The target is a (2Fe-2S) ferredoxin domain-containing protein from a Bacillota bacterium: MSMKSIGELERIRREAAADIGLRVARSRATFVVHMGTDGLAAGARDVMVAILDELKRQGLTDCLVTQTDVTGLHARPPVVDLLIPGQASLTYTGVTPEDARRIVVRHLVGARAAAGQ

The starting binder is a nanobody of 124 residues: QVKLEESGGGSVQTGGSLRLTCAASGRSISTYAVGWFRQAPGKEREFVSGISRDGGITGYADSVKGRFTISRDNAKNTVDLQMNSLKPEDTAIYYCAAKDDRDLPIPDPDADYWGQGTQVTVSS

Predicted complex (target, then binder):
């Protein structure tokens, strides 16, 4: 294996981290749906679809929806992380598709009224 | 009117566990979403964990996820917060709060009812 220099590896790592951080920081909110084996078995795909559909229905085009393969939380799936720049991250557990729509509405449709955060 | 009383606070060493209980009287807690909040000296009150009216959905602040577990027992009229792997940063007064909120378990600090608080102290 040809080894890159330490400086090259650090630059590559720094550039990748900056790109991810810029995308998240530019988003009004980021939803991370846990798509591990237990999440998928509990309906995590339907939850992701509900988030995307509700964002579309609300006309919210500045949000990011991603997934992770991580499993093993001591929590009932499906699990959704919510990242809003400037706020502490939240983790919802036991999320149904209807709950996912409510999460979108609660945090993003009424967010200005609660912005005293 | 519902009255909320917290119990289970105390002093533990880093890595220890405590179980907080929010007991309701006067009215059934089953009609409320319930949250735990905490306030350390010199800091604003912050959300810790919440649970929906039927217990179907829970929420956690990132700083406590994986360590704290919220549960409710409507027959006992209680909501518990199991706190494991405690850190000095968890030192605070913990408050139970209730709101008639059918949507989500994450209220901001405008809840309808508040307990008096219970002190949790985690030493090194």
């Amino acid at each position: 294996m040809s080894m890159k220099s330490i400086g090259e590896l650090e630059r590559i790592r720094r550039e990748a981290a900056a790109d991810i951080g810029l995308r998240v920081a530019r988003s009004r909110a980021t939803f991370v749906v846990h798509m591990g084996t237990d999440g998928l078995a509990a309906g995590a795909r339907d939850v992701m679809v509900a988030i995307l559909d509700e964002l579309k229905r609300q006309g919210l085009t500045d949000c990011l929806v991603t997934q992770t393969d991580v499993t093993g939380l001591h929590a009932r799936p499906p699990v959704v992380d919510l990242l809003i720049p400037g706020q502490a991250s939240l983790t919802y557990t036991g999320v149904t598709p209807e709950d996912a729509r409510r999460i979108v509405v609660r945090h993003l449709v009424g967010a200005r009224a609660a912005a005293g955060q | 009117q519902v009255k909320l009383e917290e119990s289970g606070g105390g002093s533990v060493q880093t890595g220890g566990s405590l179980r907080l209980t929010c007991a309701a009287s006067g009215r059934s807690i089953s009609t409320y979403a319930v949250g735990w909040f905490r306030q350390a000296p010199g800091k604003e009150r912050e959300f810790v964990s919440g649970i929906s009216r039927d217990g179907g959905i829970t929420g956690y602040a990132d700083s406590v996820k994986g360590r704290f577990t919220i549960s409710r027992d409507n027959a006992k009229n209680t909501v518990d917060l199991q706190m494991n792997s405690l850190k000095p940063e968890d030192t605070a007064i913990y408050y139970c709060a209730a709101k008639d909120d059918r949507d989500l378990p994450i209220p901001d600090p405008d809840a309808d009812y508040w307990g008096q608080g219970t002190q949790v102290t985690v030493s090194s």

The site on the target has a strand running from L90 to T93, a helical face carrying D99, R102, I103, R106 and H107, and neighbors that include R76, D81, S89, V95 and R112. The nanobody lies along the strand, its T58, Y60 and D62 forming backbone hydrogen bonds with the target's T93, T91 and S89. Its CDR2 loop reaches the target's R76, Y92 and D99, while CDR3 covers the helical face.

Numbering is sequential along each chain, with no antibody scheme applied, and substitutions are always in the binder. All structures and binding changes here are a model's predictions, not experimental observations.

The first mutant, L104G in CDR3, is predicted to bind worse than the starting design. The leucine rests against the target's R102, I103 and R106, where isoleucine and the hydrocarbon stems of the arginines offer a greasy surface. Glycine only grazes R106. The binder's D108 picks up a salt bridge to that arginine, but this apparently cannot replace the lost packing.

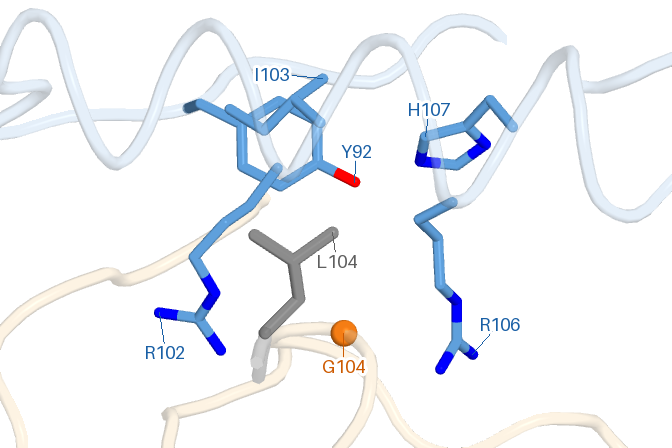
L104G beside the target's R102, I103 and R106, with the old side chain in gray, the new one in orange and target residues in blue. Only one of the repeated predictions is pictured each time, with dashes for its possible hydrogen bonds; the text counts only contacts that most of the models share.

R102G, also in CDR3, is predicted to stabilize the complex, and it becomes the current lead. Neither the binder's arginine nor the glycine replacing it keeps a steady hold on the target, so contacts do not explain the gain. Removing a positive charge near an arginine-rich surface may help, as may giving the loop more freedom to bend.

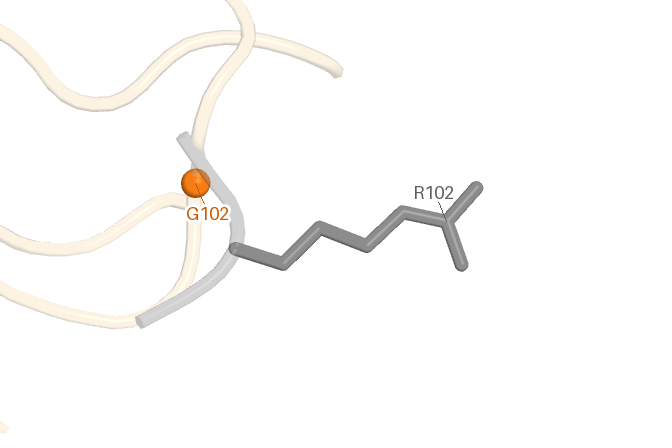
R102G, with no target residue near enough to be drawn.

Adding G56H in CDR2 increases predicted affinity. Glycine offers only a backbone hydrogen bond to the target's R76. Histidine keeps that bond, and its ring both lies against the target's D99 and hydrogen bonds to it. The likely benefit is a new polar contact that leaves the existing one in place. The current lead is now R102G/G56H.

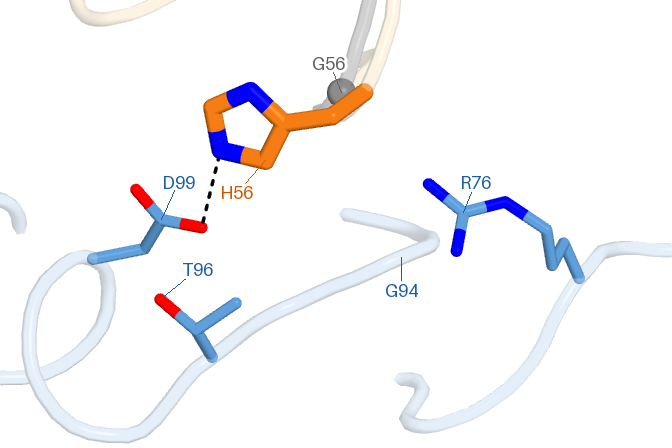
G56H with the target's R76, G94, T96 and D99.

P107I in CDR3 is computed to be favorable. Proline sits against the target's H107, whereas isoleucine packs against R106 and R112, and the backbone of the binder's P105 gains a hydrogen bond to R106. The branched side chain probably suits the arginine stems, and releasing the proline ring may let the loop settle differently. R102G/G56H/P107I takes over as the current lead.

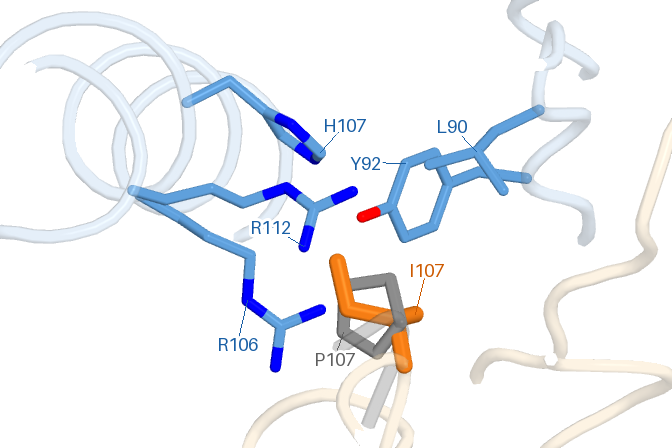
P107I among the target's L90, Y92, R106, H107 and R112.

With L104D, predicted binding is much weaker than for the current lead. An acid might seem a natural partner for the target's R102 and R106, but the aspartate hardly reaches R106 and gives up the leucine's packing. The binder's I57 also loses its contact with the target's V95, and the binder's D103 stops packing against the target's R102. This spot seems to need nonpolar bulk more than opposite charge.

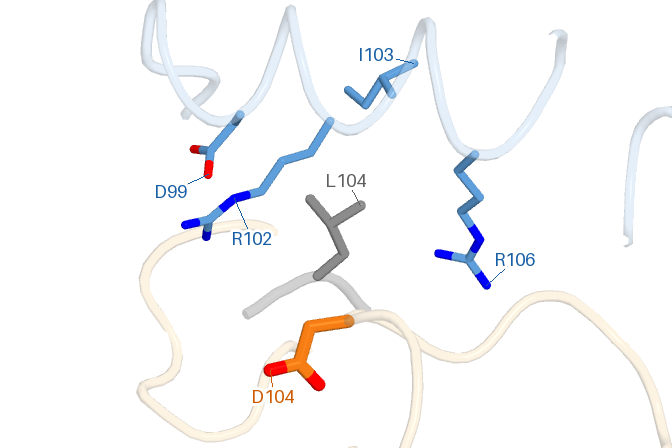
L104D with the target's D99, R102, I103 and R106.

I57T in CDR2 is predicted to destabilize the complex substantially. Isoleucine nestles against the target's Y92, V95 and D99. The smaller, polar threonine instead hydrogen bonds to D99 and the backbone of G94, while the binder's H56 loses its hold on D99. New hydrogen bonds are probably a poor exchange here, since polar groups must shed water to form them and the nonpolar packing is gone.

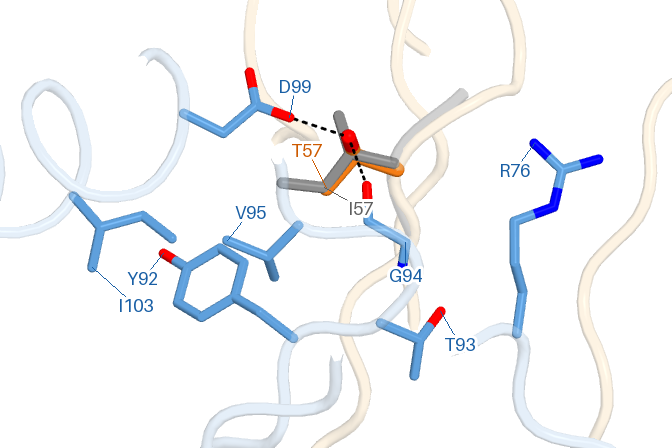
I57T with nearby target residues, including Y92, G94, V95 and D99.

Predicted affinity falls sharply with H56R. Arginine keeps the backbone bond to the target's R76 and forms a salt bridge with D99, but it also brings positive charge close to the target's R102. Nearby, the binder's G55 loses its backbone hydrogen bond to R76, I57 leaves the target's V95, and D103 stops packing on the target's R102. Repulsion and the longer side chain plausibly cost more than the salt bridge returns.

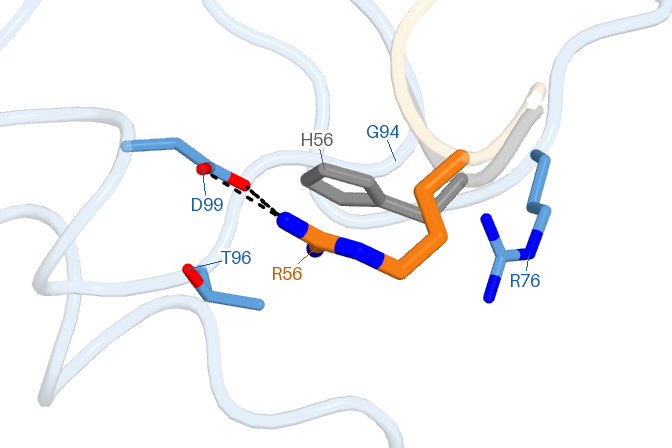
H56R with the target's R76, G94, T96 and D99.

H56Y is computed to be strongly unfavorable. Tyrosine leans on the target's R76 but reproduces neither of histidine's hydrogen bonds, to R76 or to D99. Once more the binder's G55 and I57 let go of R76 and V95. Since both arginine and tyrosine unsettle their neighbors, histidine's advantage may be a hydrogen-bonding group on a side chain compact enough to fit.

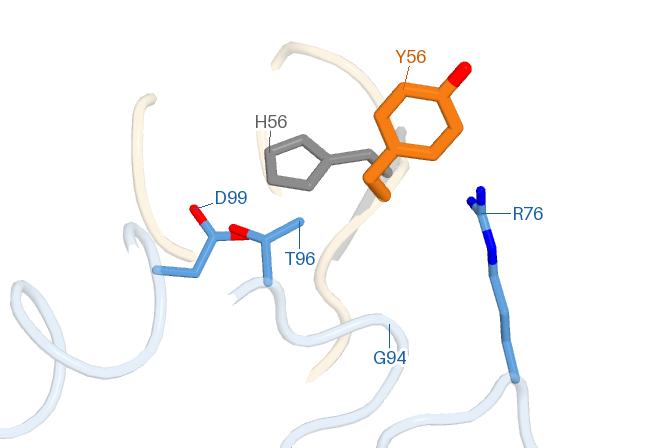
H56Y with the target's R76, G94, T96 and D99.

P105Q in CDR3 is predicted to bind much worse. Proline packs against the target's Y92 and accepts a backbone hydrogen bond from R106. Glutamine still touches Y92, but that bond disappears, as does the packing of the binder's D103 against the target's R102. Proline's ring restricts the backbone, so it may be holding this stretch of loop in a useful shape.

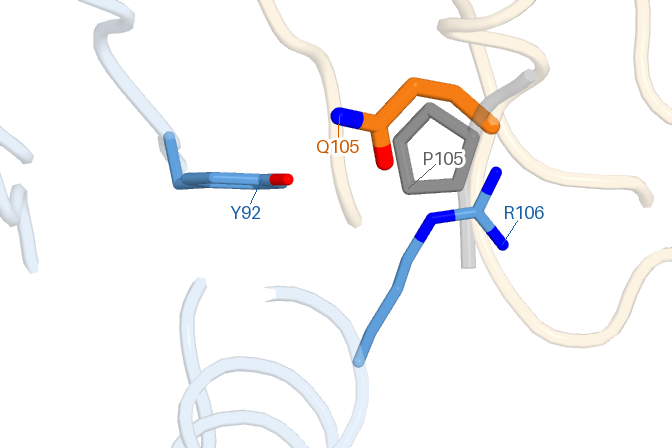
P105Q with the target's Y92 and R106.

T58H, in CDR2, greatly weakens predicted binding. Threonine holds the target's T93 through both a backbone-to-backbone hydrogen bond and a further bond to the same residue. Histidine merely brushes T91 and T93, and the binder's I57 and K65 lose their packing against V95 and T91. Threonine is small and favors an extended backbone, so the bulkier ring probably disrupts the pairing with the target's strand.

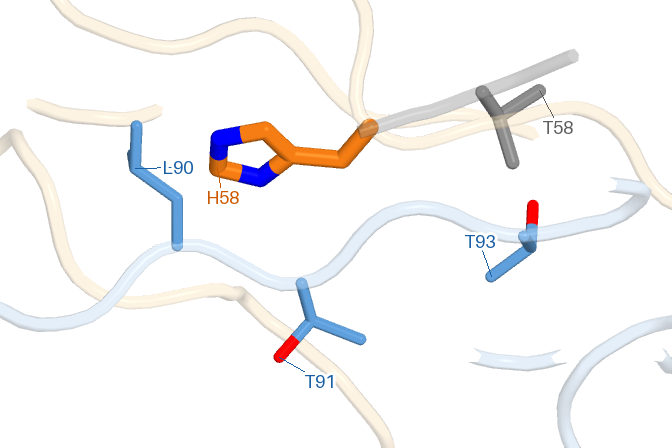
T58H with the target's L90, T91 and T93.

For I57G, the predicted loss of affinity is large. The packing against the target's Y92, V95 and D99 vanishes, with no lasting contact in its place. On the binder, G55 also releases the target's R76 and H56 releases D99. Together with the threonine mutant, this suggests that isoleucine anchors CDR2 and helps position the polar contacts beside it.

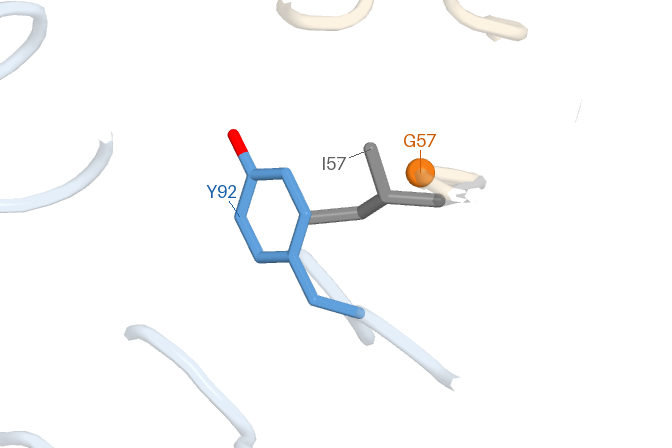
I57G near the target's Y92, with the old binder overlaid on the new pose.

P105E is predicted to destabilize the complex considerably. Glutamate packs against the target's R106 and forms a salt bridge with it, and the binder's I107 gains contact with the target's L90 and H107. However, proline's Y92 contact and backbone bond are lost, and the binder's I57, D103 and L104 come away from the target's V95, R102 and R106, respectively. The charge pair seems to come at the price of the surrounding fit.

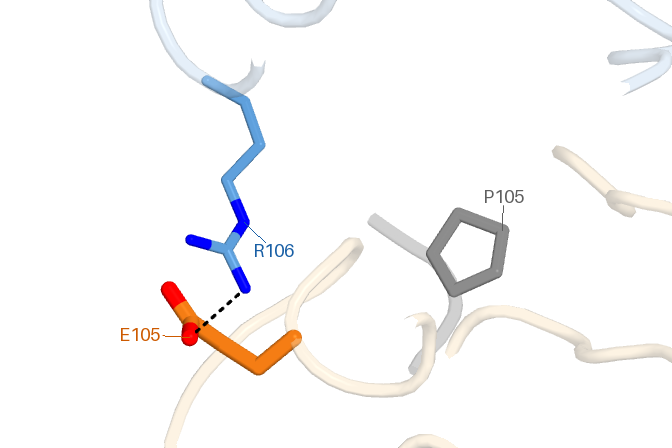
P105E near the target's R106, with the old binder overlaid on the new pose.

L104S is predicted to bind far worse. Serine scarcely touches the target's R106 and leaves R102 and I103 behind. The binder's I106 finds the target's L90, but P105 and I107 lose contacts with R106, and D103 no longer packs on the target's R102. Glycine, aspartate and serine all lack leucine's nonpolar bulk, which is the simplest reading of their shared result.

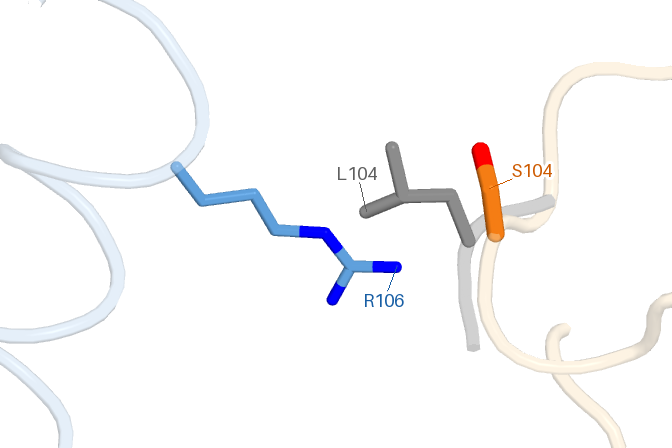
L104S near the target's R106, with the old binder overlaid on the new pose.

A large drop in predicted affinity follows P105G. Glycine is left with only a glancing contact to the target's Y92. The binder's I106 takes over, packing against L90 and Y92 and making the backbone bond to R106, while the binder's I107 and D103 lose their packing on the target's R106 and R102. The more flexible loop appears to rearrange into a less favorable shape.

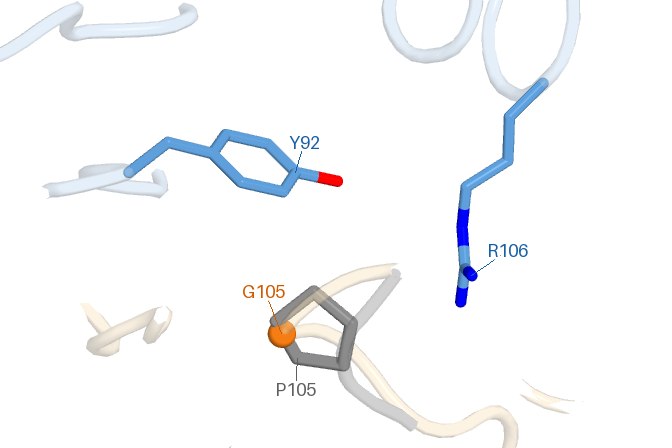
P105G with the target's Y92 and R106.

P105K is computed to be highly unfavorable. Lysine makes no stable contact, so proline's interactions with the target's Y92 and R106 are gone. The binder's I57 gains the target's I103, but H56 parts from the target's D99 and D103 stops packing on the target's R102. Beyond removing the ring, lysine adds positive charge near an already positive surface, which may compound the loss.

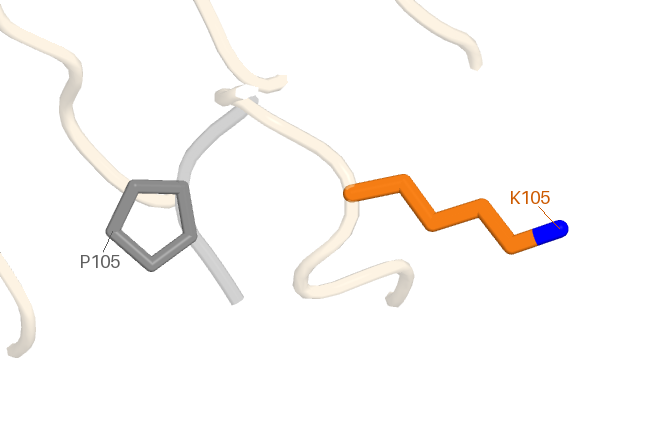
P105K, with the old binder overlaid on the new pose and no target residue near enough to be drawn.

G55R in CDR2 makes predicted binding much weaker. Glycine's backbone hydrogen bonds to the target's R76, whereas arginine barely meets that residue. Glycine can adopt backbone angles that are strained for other amino acids, and the turn may depend on this. Placing one arginine near another could add repulsion, though a single mutant cannot separate the two effects.

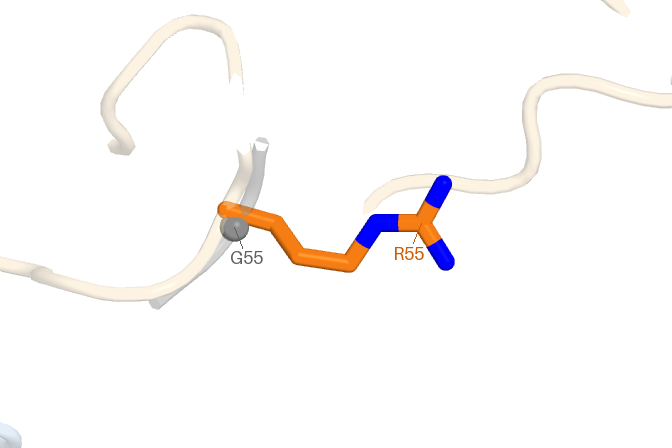
G55R, with no target residue near enough to be drawn.

Predicted affinity decreases with P105V, though less severely than with the other replacements for this proline. Valine preserves both the packing against the target's Y92 and the backbone bond to R106, so the contacts do not account for the drop. A compact nonpolar side chain may imitate proline's packing without supplying its rigidity.

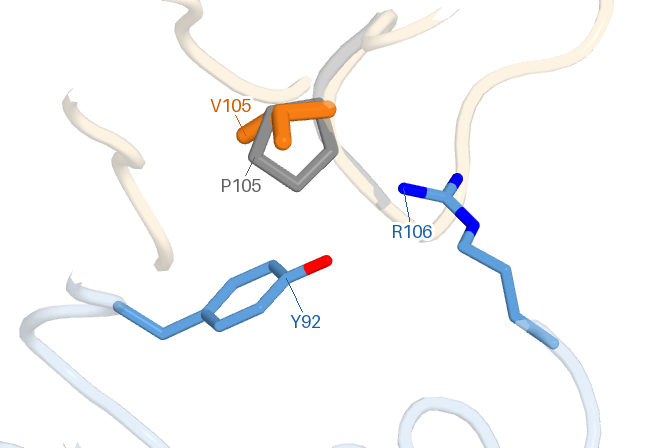
P105V with the target's Y92 and R106.

I107L is predicted to bind much worse. Isoleucine lies against the target's R106 and R112, while leucine keeps R106 but trades R112 for L90, Y92 and H107. The two side chains differ only in where they branch, so shape is the likely cause, although the contacts alone do not explain so large a loss. Touching more of the target is no guarantee of a better fit.

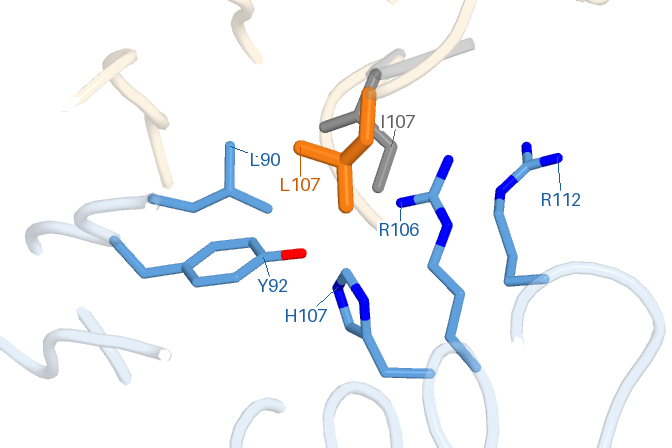
I107L among the target's L90, Y92, R106, H107 and R112.

The best design overall is G56H/R102G/P107I, which has a confidently modelled interface and is predicted to bind far better than the starting nanobody: QVKLEESGGGSVQTGGSLRLTCAASGRSISTYAVGWFRQAPGKEREFVSGISRDGHITGYADSVKGRFTISRDNAKNTVDLQMNSLKPEDTAIYYCAAKDDGDLPIIDPDADYWGQGTQVTVSS

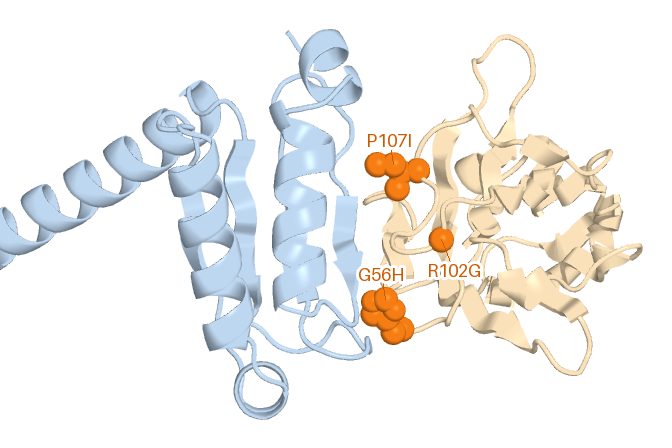
The final complex, with the target in pale blue, the binder in pale orange and the side chains that differ from the start as orange spheres.

Against this target, the predictions favor a binder that pairs with the exposed strand and packs closely on the surface beside it. In CDR2, that means glycine at 55 for the backbone bond to the target's R76, histidine at 56 for D99, nonpolar isoleucine at 57 for Y92 and V95, and small threonine at 58 for T93. The framework's F47, Y60, D62 and K65 complete the contacts along the target's S89 to T93 and with D81, though their importance is untested.

In CDR3, the predictions favor leucine at 104 against the target's R102, I103 and R106, rigid proline at 105 against Y92, and isoleucine at 107 against R106 and R112. Glycine is preferred to arginine at the binder's position 102, which makes no steady contact. The binder's D103 and D108 form salt bridges with the target's R102 and R112 in the final model, so acids have a place flanking the nonpolar contacts.

The changes to avoid, by these predictions, are small or polar residues at 57 and 104, larger side chains at 55, 56 and 58, any of the tested replacements for P105, leucine at 107, and added positive charge near the target's arginines. A new salt bridge or hydrogen bond is not expected to pay off here when it costs the packing around it.